# Fitting a nanobody to a mixed polar and hydrophobic site on lysozyme

This site on lysozyme mixes acidic side chains and exposed backbone groups with aromatic rings and small aliphatic patches. The chemical problem for a nanobody is to cover the greasy parts while giving the polar groups partners to replace the water they lose.

Target sequence: MFKPIAILLLVVAGSFARQINNEGLKLIKSFEGFRANFYKDAVGIKTIGYGHACHANDCSHIHPPITEAQGSALLLKDLVSYENCVEKFVHLDDDKFAAMVSFVYNLGCGSLTQSTIGKYLRQHNYRGAAGQFHLWVHAGGKVLQGLVRRRNAERTLFCKSGGC

Starting nanobody: EVQVVESGGGLVQPGGSLRLSCAASGFPPFTNIYAMGWYRQAPGNQHERVAIIARGDGTLYPDSVKGRFTISRDNAKNTGYLQMNSLKSEDTAVYYCATSVELNKFTALKYWGQGTQVTVSS

Modelled complex:
């Protein structure tokens, strides 16, 4: 007669979320661009830094002009939800993780979770996933060259550690 | 064909609640959807934005609805929601959903729904 040992698993509050590597961060910064002063984004939201959107009272502590280091800190905070999205969906090496975080940061988490690229990633088909990046280049029904360049850079980072 | 369709409108008494839904479909494959917003228009008035959810799932509300309205979305289903609580007669309007596709840092293309009527009346 077995009595199973009940192991109480303590969930450690504040489990560390995975962060992208420095190459991924540099990639995102290169495509988002830096603004030291507040501006309004495409939908009229007050914005600063590397595209940090201010929501109610979110930016009351920010006193422009900000430094690049301050903008980078805001970006790192903004990336947490996208890092969690990717890690929850699939575990990847650091370069593939960073590339996918850049991808979903630009396109939304649904671009991973509802797509052929997501299907390939869960199958460990990294060659197939890499072949999908170039498709994600449209806005308003048109191909945008800025998106083409961004997808190419993300694919290059994705493939840096091999498996493509 | 891009379609944005609202639902969940209706007649409700003051103090009541409604939940509006916004379903977006028919975007070209591989479309970058940046934001989803709710707007309302009462007769004789211009559109008023009452909620927006954008990159990072950040939200913004005007003072007239703050604390009473909550926007959310499910990016997996391209669906947005507006939970409206503690409704007042002043909230009576046609409510429109708009889905925004970013063209660049400063410019978005908006796709509007047909609207759903919300009437708050005794």
């Amino acid at each position: 007669m077995f009595k199973p040992i009940a192991i109480l698993l303590l969930v450690v509050a504040g489990s560390f979320a995975r962060q992208i590597n420095n190459e991924g961060l540099k990639l995102i910064k290169s495509f988002e661009g830096f603004r030291a002063n507040f501006y309004k984004d495409a939908v009229g939201i007050k914005t600063i830094g590397y595209g940090h959107a201010c929501h109610a009272n979110d930016c009351s502590h920010i006193h422009p002009p900000i430094t690049e280091a301050q903008g980078s800190a805001l970006l790192l905070k903004d990336l947490v939800s996208y890092e969690n999205c990717v890690e929850k969906f699939v575990h990847l090496d650091d370069d593939k993780f960073a590339a996918m975080v850049s991808f979903v940061y630009n396109l939304g988490c649904g671009s991973l979770t509802q797509s052929t690229i997501g299907k390939y990633l869960r199958q460990h088909n990294y060659r197939g996933a890499a072949g999908q990046f170039h498709l994600w280049v449209h806005a308003g029904g048109k191909v945008l060259q800025g998106l083409v360049r961004r997808r190419n850079a993300e694919r290059t980072l994705f493939c840096k550690s091999g498996g493509c | 064909e891009v379609q944005v369709v609202e639902s969940g409108g209706g007649l409700v008494q003051p103090g009541g609640s409604l939940r509006l839904s916004c379903a977006a479909s028919g975007f070209p494959p591989f479309t970058n959807i940046y934001a989803m917003g709710w707007y309302r228009q009462a007769p004789g008035n211009q559109h008023e934005r009452v909620a927006i959810i954008a990159r990072g799932d950040g939200t913004l509300y005007p003072d007239s609805v703050k604390g009473r309205f909550t926007i959310s979305r499910d990016n997996a289903k391209n669906t947005g929601y507006l939970q409206m609580n503690s409704l007042k007669s002043e909230d009576t309007a046609v409510y429109y959903c708009a889905t925004s596709v970013e063209l660049n840092k400063f410019t978005a293309l908006k796709y509007w729904g047909q609207g759903t009527q919300v009437t708050v009346s005794s």

The structures and all effects on binding are computed, not measured. Numbering runs sequentially along each chain rather than by an antibody scheme. Substitutions are always in the binder, and the reference is the best design so far.

## 1. F30G/N32P/K105P

In CDR1, F30 rests on target L135 and W136, while N32 touches target L107 and hydrogen-bonds to the N106 backbone. In CDR3, K105 bonds to the backbones of target E32 and A42.

Of the two designs, the reference is predicted to be by far the better binder. The variant has no reliable pose. Glycine removes a ring and proline lacks a backbone NH, so any of the three could be responsible.

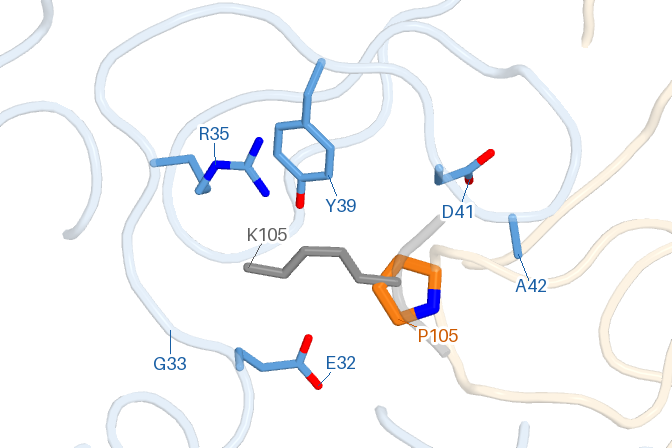
K105P near target E32, Y39 and A42, with the old side chain gray, the new one orange and target residues blue. Only one of the repeated predictions is pictured each time, with dashes for its possible hydrogen bonds; a bond that most other predictions lack is treated as absent in the text.

## 2. P29A/F30W/V101Q

Binder P29 grazes target H138, F30 covers the L135/W136 patch, and V101 in CDR3 meets target A139.

The prediction for P29A/F30W/V101Q: a much worse binder. Its placement is uncertain, so contacts cannot distinguish altered loop stiffness from added bulk or polarity.

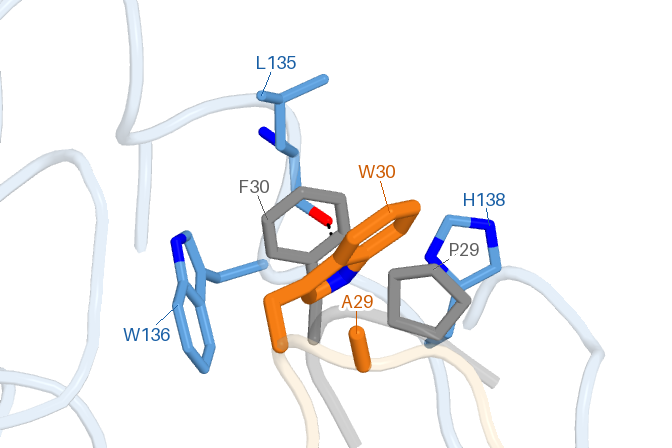
F30W and P29A beside target L135, W136 and H138.

## 3. I52E

I52 in CDR2 lies against target V43 and I45.

For I52E, the computed binding verdict is strongly unfavorable. No dependable pose emerges, but a plausible cause is the cost of stripping water from a carboxylate next to two aliphatic side chains.

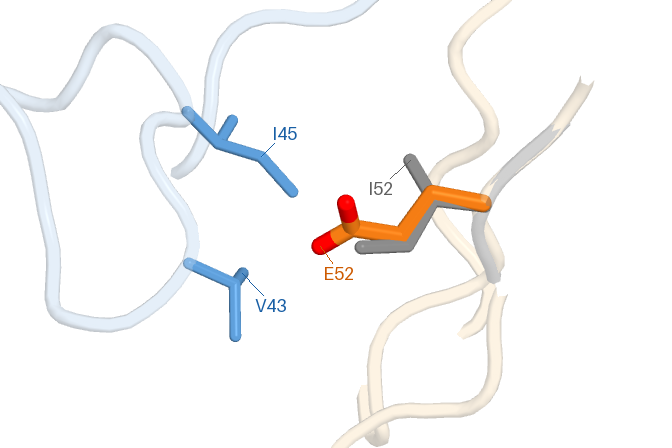
I52E laid onto the reference pose, with target V43 and I45.

## 4. A35S/I52W/T107M

Binder A35 and I52 share target V43, and T107 only brushes target A42.

This variant is expected to bind far less strongly, and its contacts are unresolved. Tryptophan may crowd the space around target V43, although the other substitutions could also contribute.

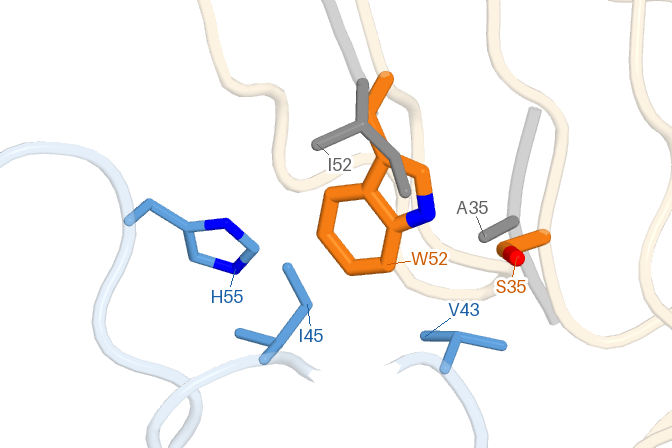
I52W and A35S with target V43, I45 and H55.

## 5. R55F

R55 in CDR2 forms a salt bridge with target E32 and leans on target Y105.

The R55F variant is predicted to bind much less avidly than the reference, with no clear pose. Phenylalanine could in principle pack against tyrosine, but it cannot pair with a carboxylate, which suggests that the charge matters.

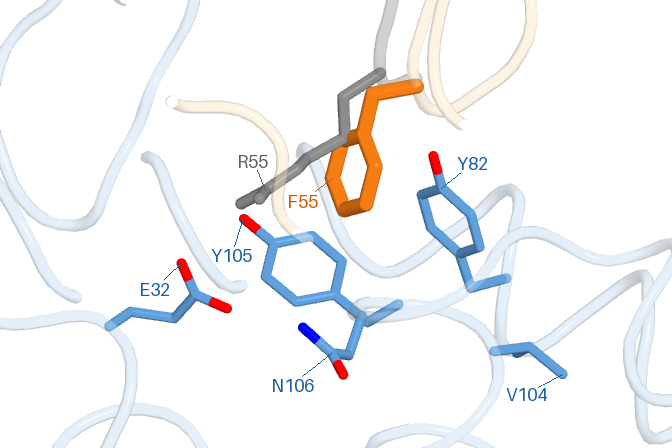
R55F among target E32, Y82, Y105 and N106.

## 6. F30E

Here the only residue replaced is binder F30, whose ring contacts target L135 and W136.

Introducing F30E sharply lowers the modelled affinity. The complex is too uncertain to read, but a flexible, charged side chain is probably a poor cover for leucine and tryptophan.

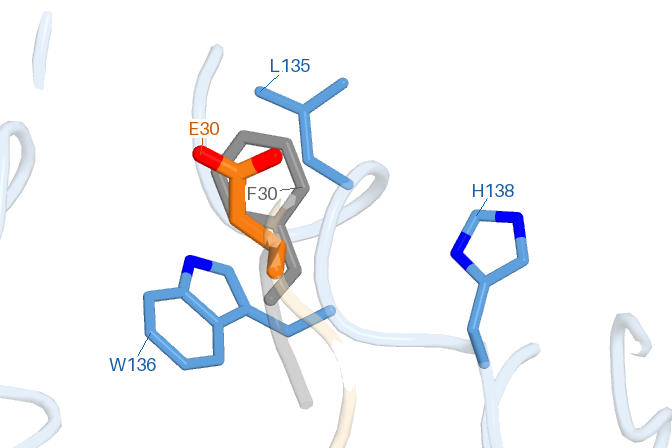
F30E next to target L135, W136 and H138.

## 7. F30H/R55N/G58V

Binder F30 sits on target L135 and W136, R55 pairs with target E32, and G58 just reaches target H55.

Between this variant and the reference, the prediction heavily favors the reference. The variant cannot be placed with confidence. Losing the salt bridge would fit the R55F result, but this comparison isolates none of the three substitutions.

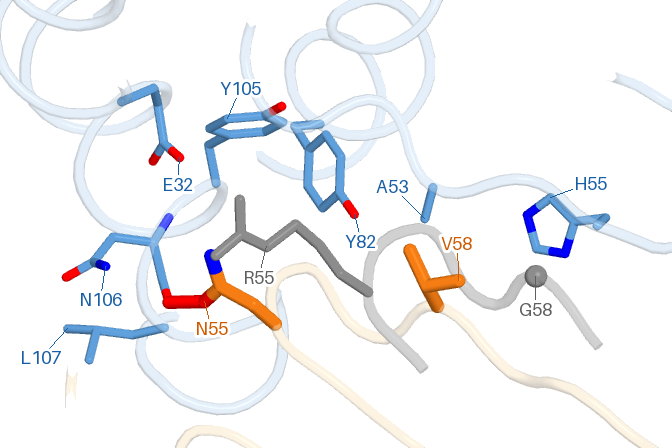
R55N and G58V with target E32, A53, H55 and Y105.

## 8. Y34N/T59N/F106Y

Binder Y34 hydrogen-bonds to target D41 and touches V43. Binder T59 bonds through its backbone to target H55, and F106 lies against target R35 and Y39.

Y34N/T59N/F106Y comes out as a far worse binder in the prediction, without a trustworthy pose. Asparagine may be too short to do the work of Y34, though the blame could be shared.

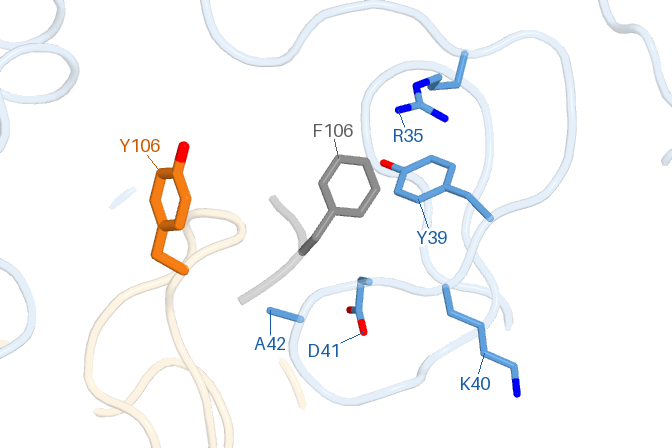
F106Y laid onto the reference pose, near target R35 and Y39.

## 9. F30W

The phenyl ring of binder F30, against target L135 and W136, becomes an indole, now with no accompanying substitution.

The predicted verdict on binding is strongly unfavorable. There are no reliable contacts to inspect, but aromatic character alone is evidently insufficient, and the larger ring may not fit. This substitution could by itself account for variant 2.

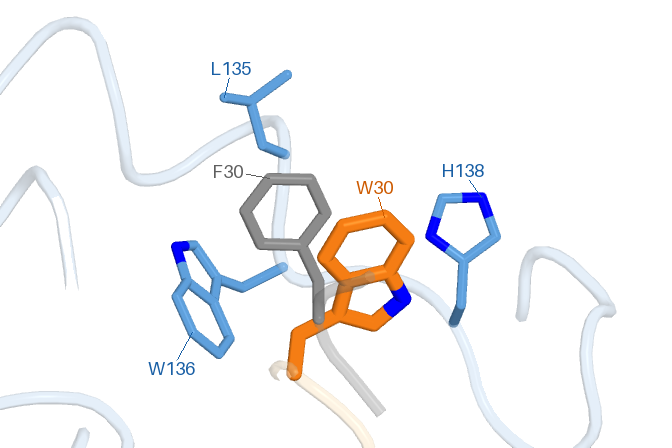
F30W alongside target L135, W136 and H138.

## 10. F30H

Binder F30, on the same L135/W136 patch of the target, now becomes histidine.

The F30H variant is predicted to bind more strongly, and it becomes the reference. H30 keeps both packing partners, while binder I52 loses its contact with target I45.

The contacts do not explain the gain. One reading is that a compact, partly polar ring suits this spot better than a bulky indole or a carboxylate. The result also suggests that the trouble in variant 7 involves its other substitutions.

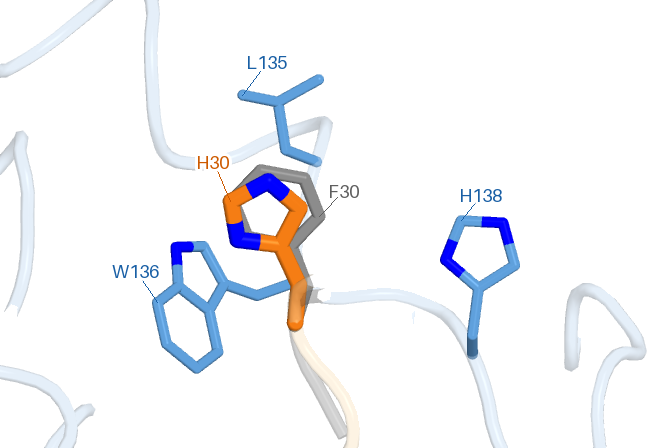
F30H with target L135, W136 and H138.

## 11. G56R/G58V/E102Q

In CDR2, G56 makes a backbone hydrogen bond to target Y82, and G58 skims target H55. In CDR3, E102 has only glancing contact with target A42, A139 and L144.

This variant is expected to bind more avidly than the reference, so all three substitutions are carried forward with F30H. R56 keeps the backbone bond, adds a salt bridge to target D78, hydrogen-bonds to the target A53 backbone, and lies along D78 and Y82. V58 nestles against target A53 and H55, while Q102 stays peripheral. Binder L60 trades target H55 for A56 and N57.

The new side chains at the former glycines are the likeliest source of the gain, although neither is tested alone.

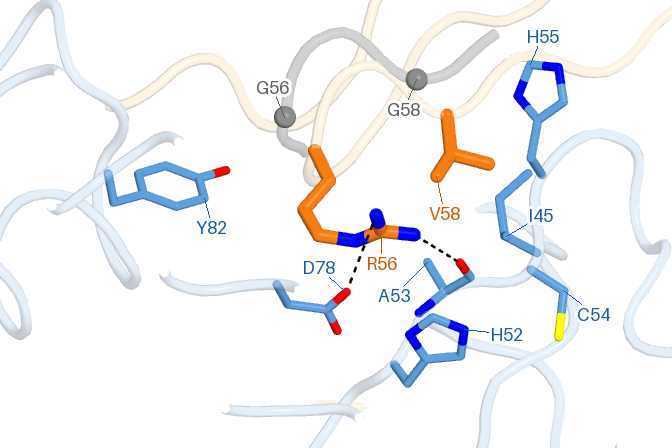
G56R and G58V among target A53, H55, D78 and Y82.

## 12. F106M

F106 in CDR3 rests against target R35 and Y39.

Introducing F106M lowers the predicted affinity. Methionine still reaches Y39 but loses R35. A flat ring probably spans these two target side chains better than a narrow, flexible one can.

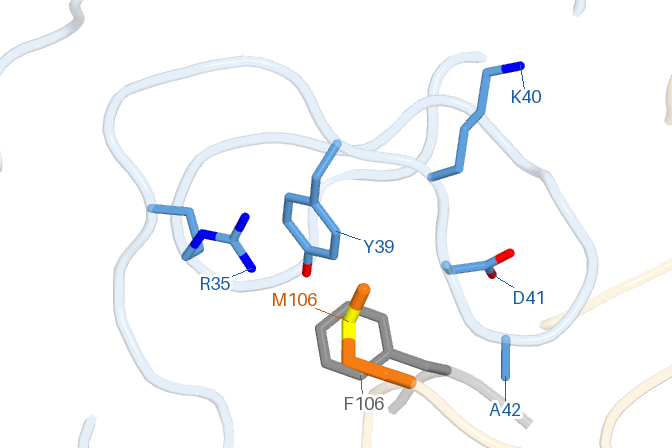
F106M beside target R35 and Y39.

## 13. H30I/N32H/L60V

Binder H30 contacts target L135 and W136, N32 touches target L107, and L60 spans target I45, A56 and N57.

Of the two, the reference is the better predicted binder. I30 and H32 keep their predecessors' partners, but the shorter V60 loses target I45, which binder V58 now touches. Reduced reach at position 60 is one possible cause, and a poorer fit in CDR1 is another.

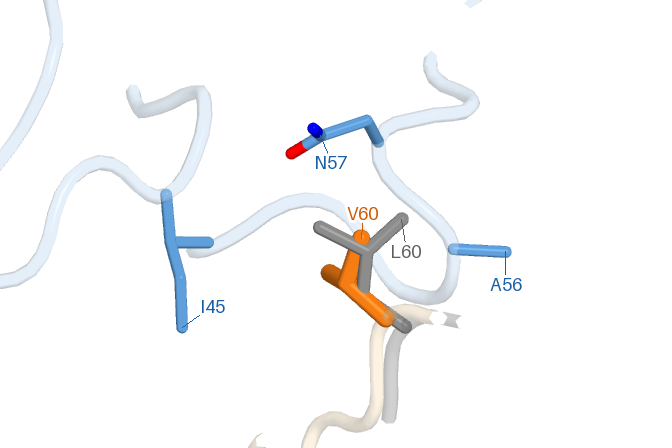
L60V with target I45, A56 and N57.

## 14. R55N/L60N/T107D

Binder R55 engages target E32 and Y105, L60 covers target I45, A56 and N57, and T107 lightly touches target A42.

The computed result for R55N/L60N/T107D: a much worse binder. N55 loses the salt bridge, N60 keeps only A56, and D107 has no stable partner. Binder K105 also lets go of target E32, Y39 and A42, while binder K110 approaches the like-charged target K142.

Both R55 and K105 thus lose their bonds to E32. That fits the earlier losses when R55 is replaced, without proving it the sole cause.

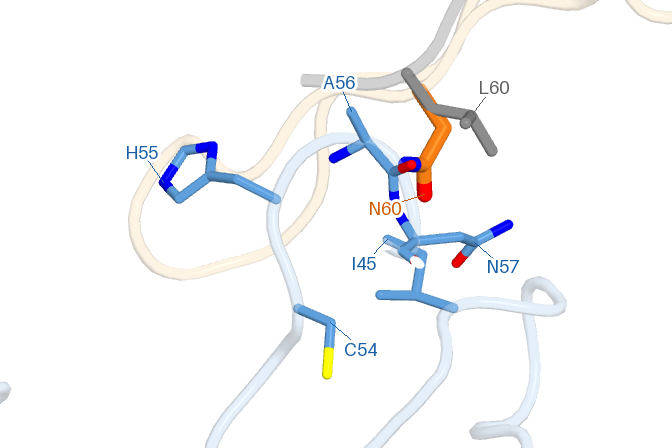
L60N near target I45, A56 and N57.

## 15. H30F/V58A/A108S

Binder H30 lies on target L135 and W136, V58 on target A53 and H55, and A108 on target A42.

For H30F/V58A/A108S, the modelled binding verdict is strongly unfavorable. F30 makes no lasting contact, A58 meets target I45 instead, and S108 only grazes A42. Binder Y34 loses target D41 and V43, and R55 loses its salt bridge, while N32 gains hydrogen bonds to target Y82 and the Y105 backbone.

Since phenylalanine does pack at position 30 in the starting design, these scattered changes suggest that the combination shifts the whole binder.

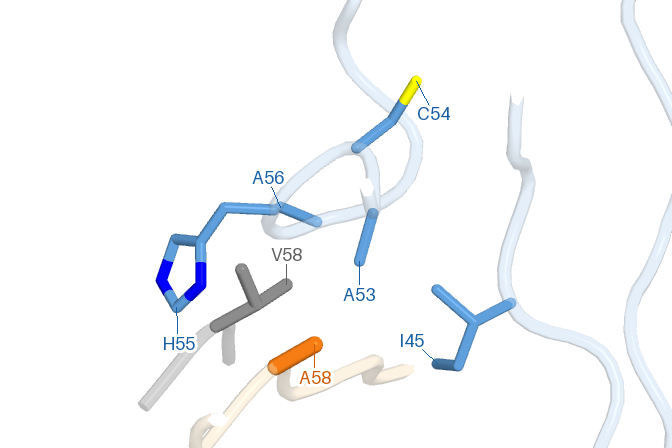
V58A with target I45, A53 and H55.

## The resulting design and what the target favors

The best design is variant 11, carrying F30H/G56R/G58V/E102Q. It is predicted to bind far better than the start, with moderate confidence in the modelled interface.

Final nanobody: EVQVVESGGGLVQPGGSLRLSCAASGFPPHTNIYAMGWYRQAPGNQHERVAIIARRDVTLYPDSVKGRFTISRDNAKNTGYLQMNSLKSEDTAVYYCATSVQLNKFTALKYWGQGTQVTVSS

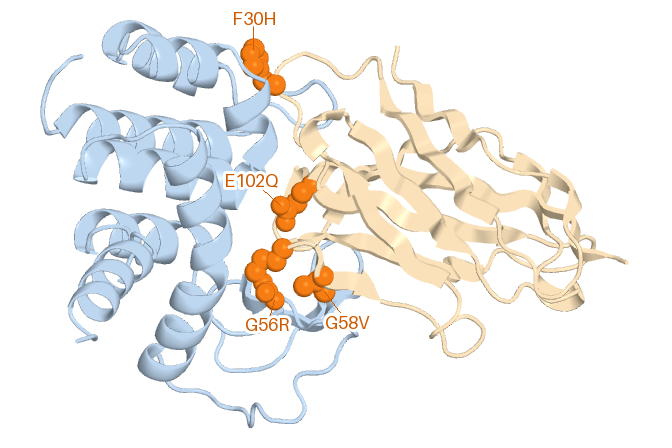
The final complex, with lysozyme pale blue, the nanobody pale orange and the side chains that differ from the start as orange spheres.

The predictions favor a CDR2 that brings arginines to the target's acids, R55 to E32 and R56 to D78, with R55 supported by a single substitution. Around them, they favor medium-sized aliphatic side chains: I52 on target V43, V58 on A53 and H55, and L60 across I45, A56 and N57. The evidence for positions 56, 58 and 60 comes only from combined substitutions.

In the other loops, histidine is the best residue tried at binder position 30, and phenylalanine is preferred to methionine at 106. The best design also keeps the hydrogen bonds from Y34 to target D41 and from K105 to the target backbone.

The predictions argue against glutamate at binder positions 30 and 52, tryptophan at 30, and giving up the arginine at 55. Be more cautious about rejecting a substitution seen only in a losing combination, since F30H and G58V both first appear in one and both end up in the best design.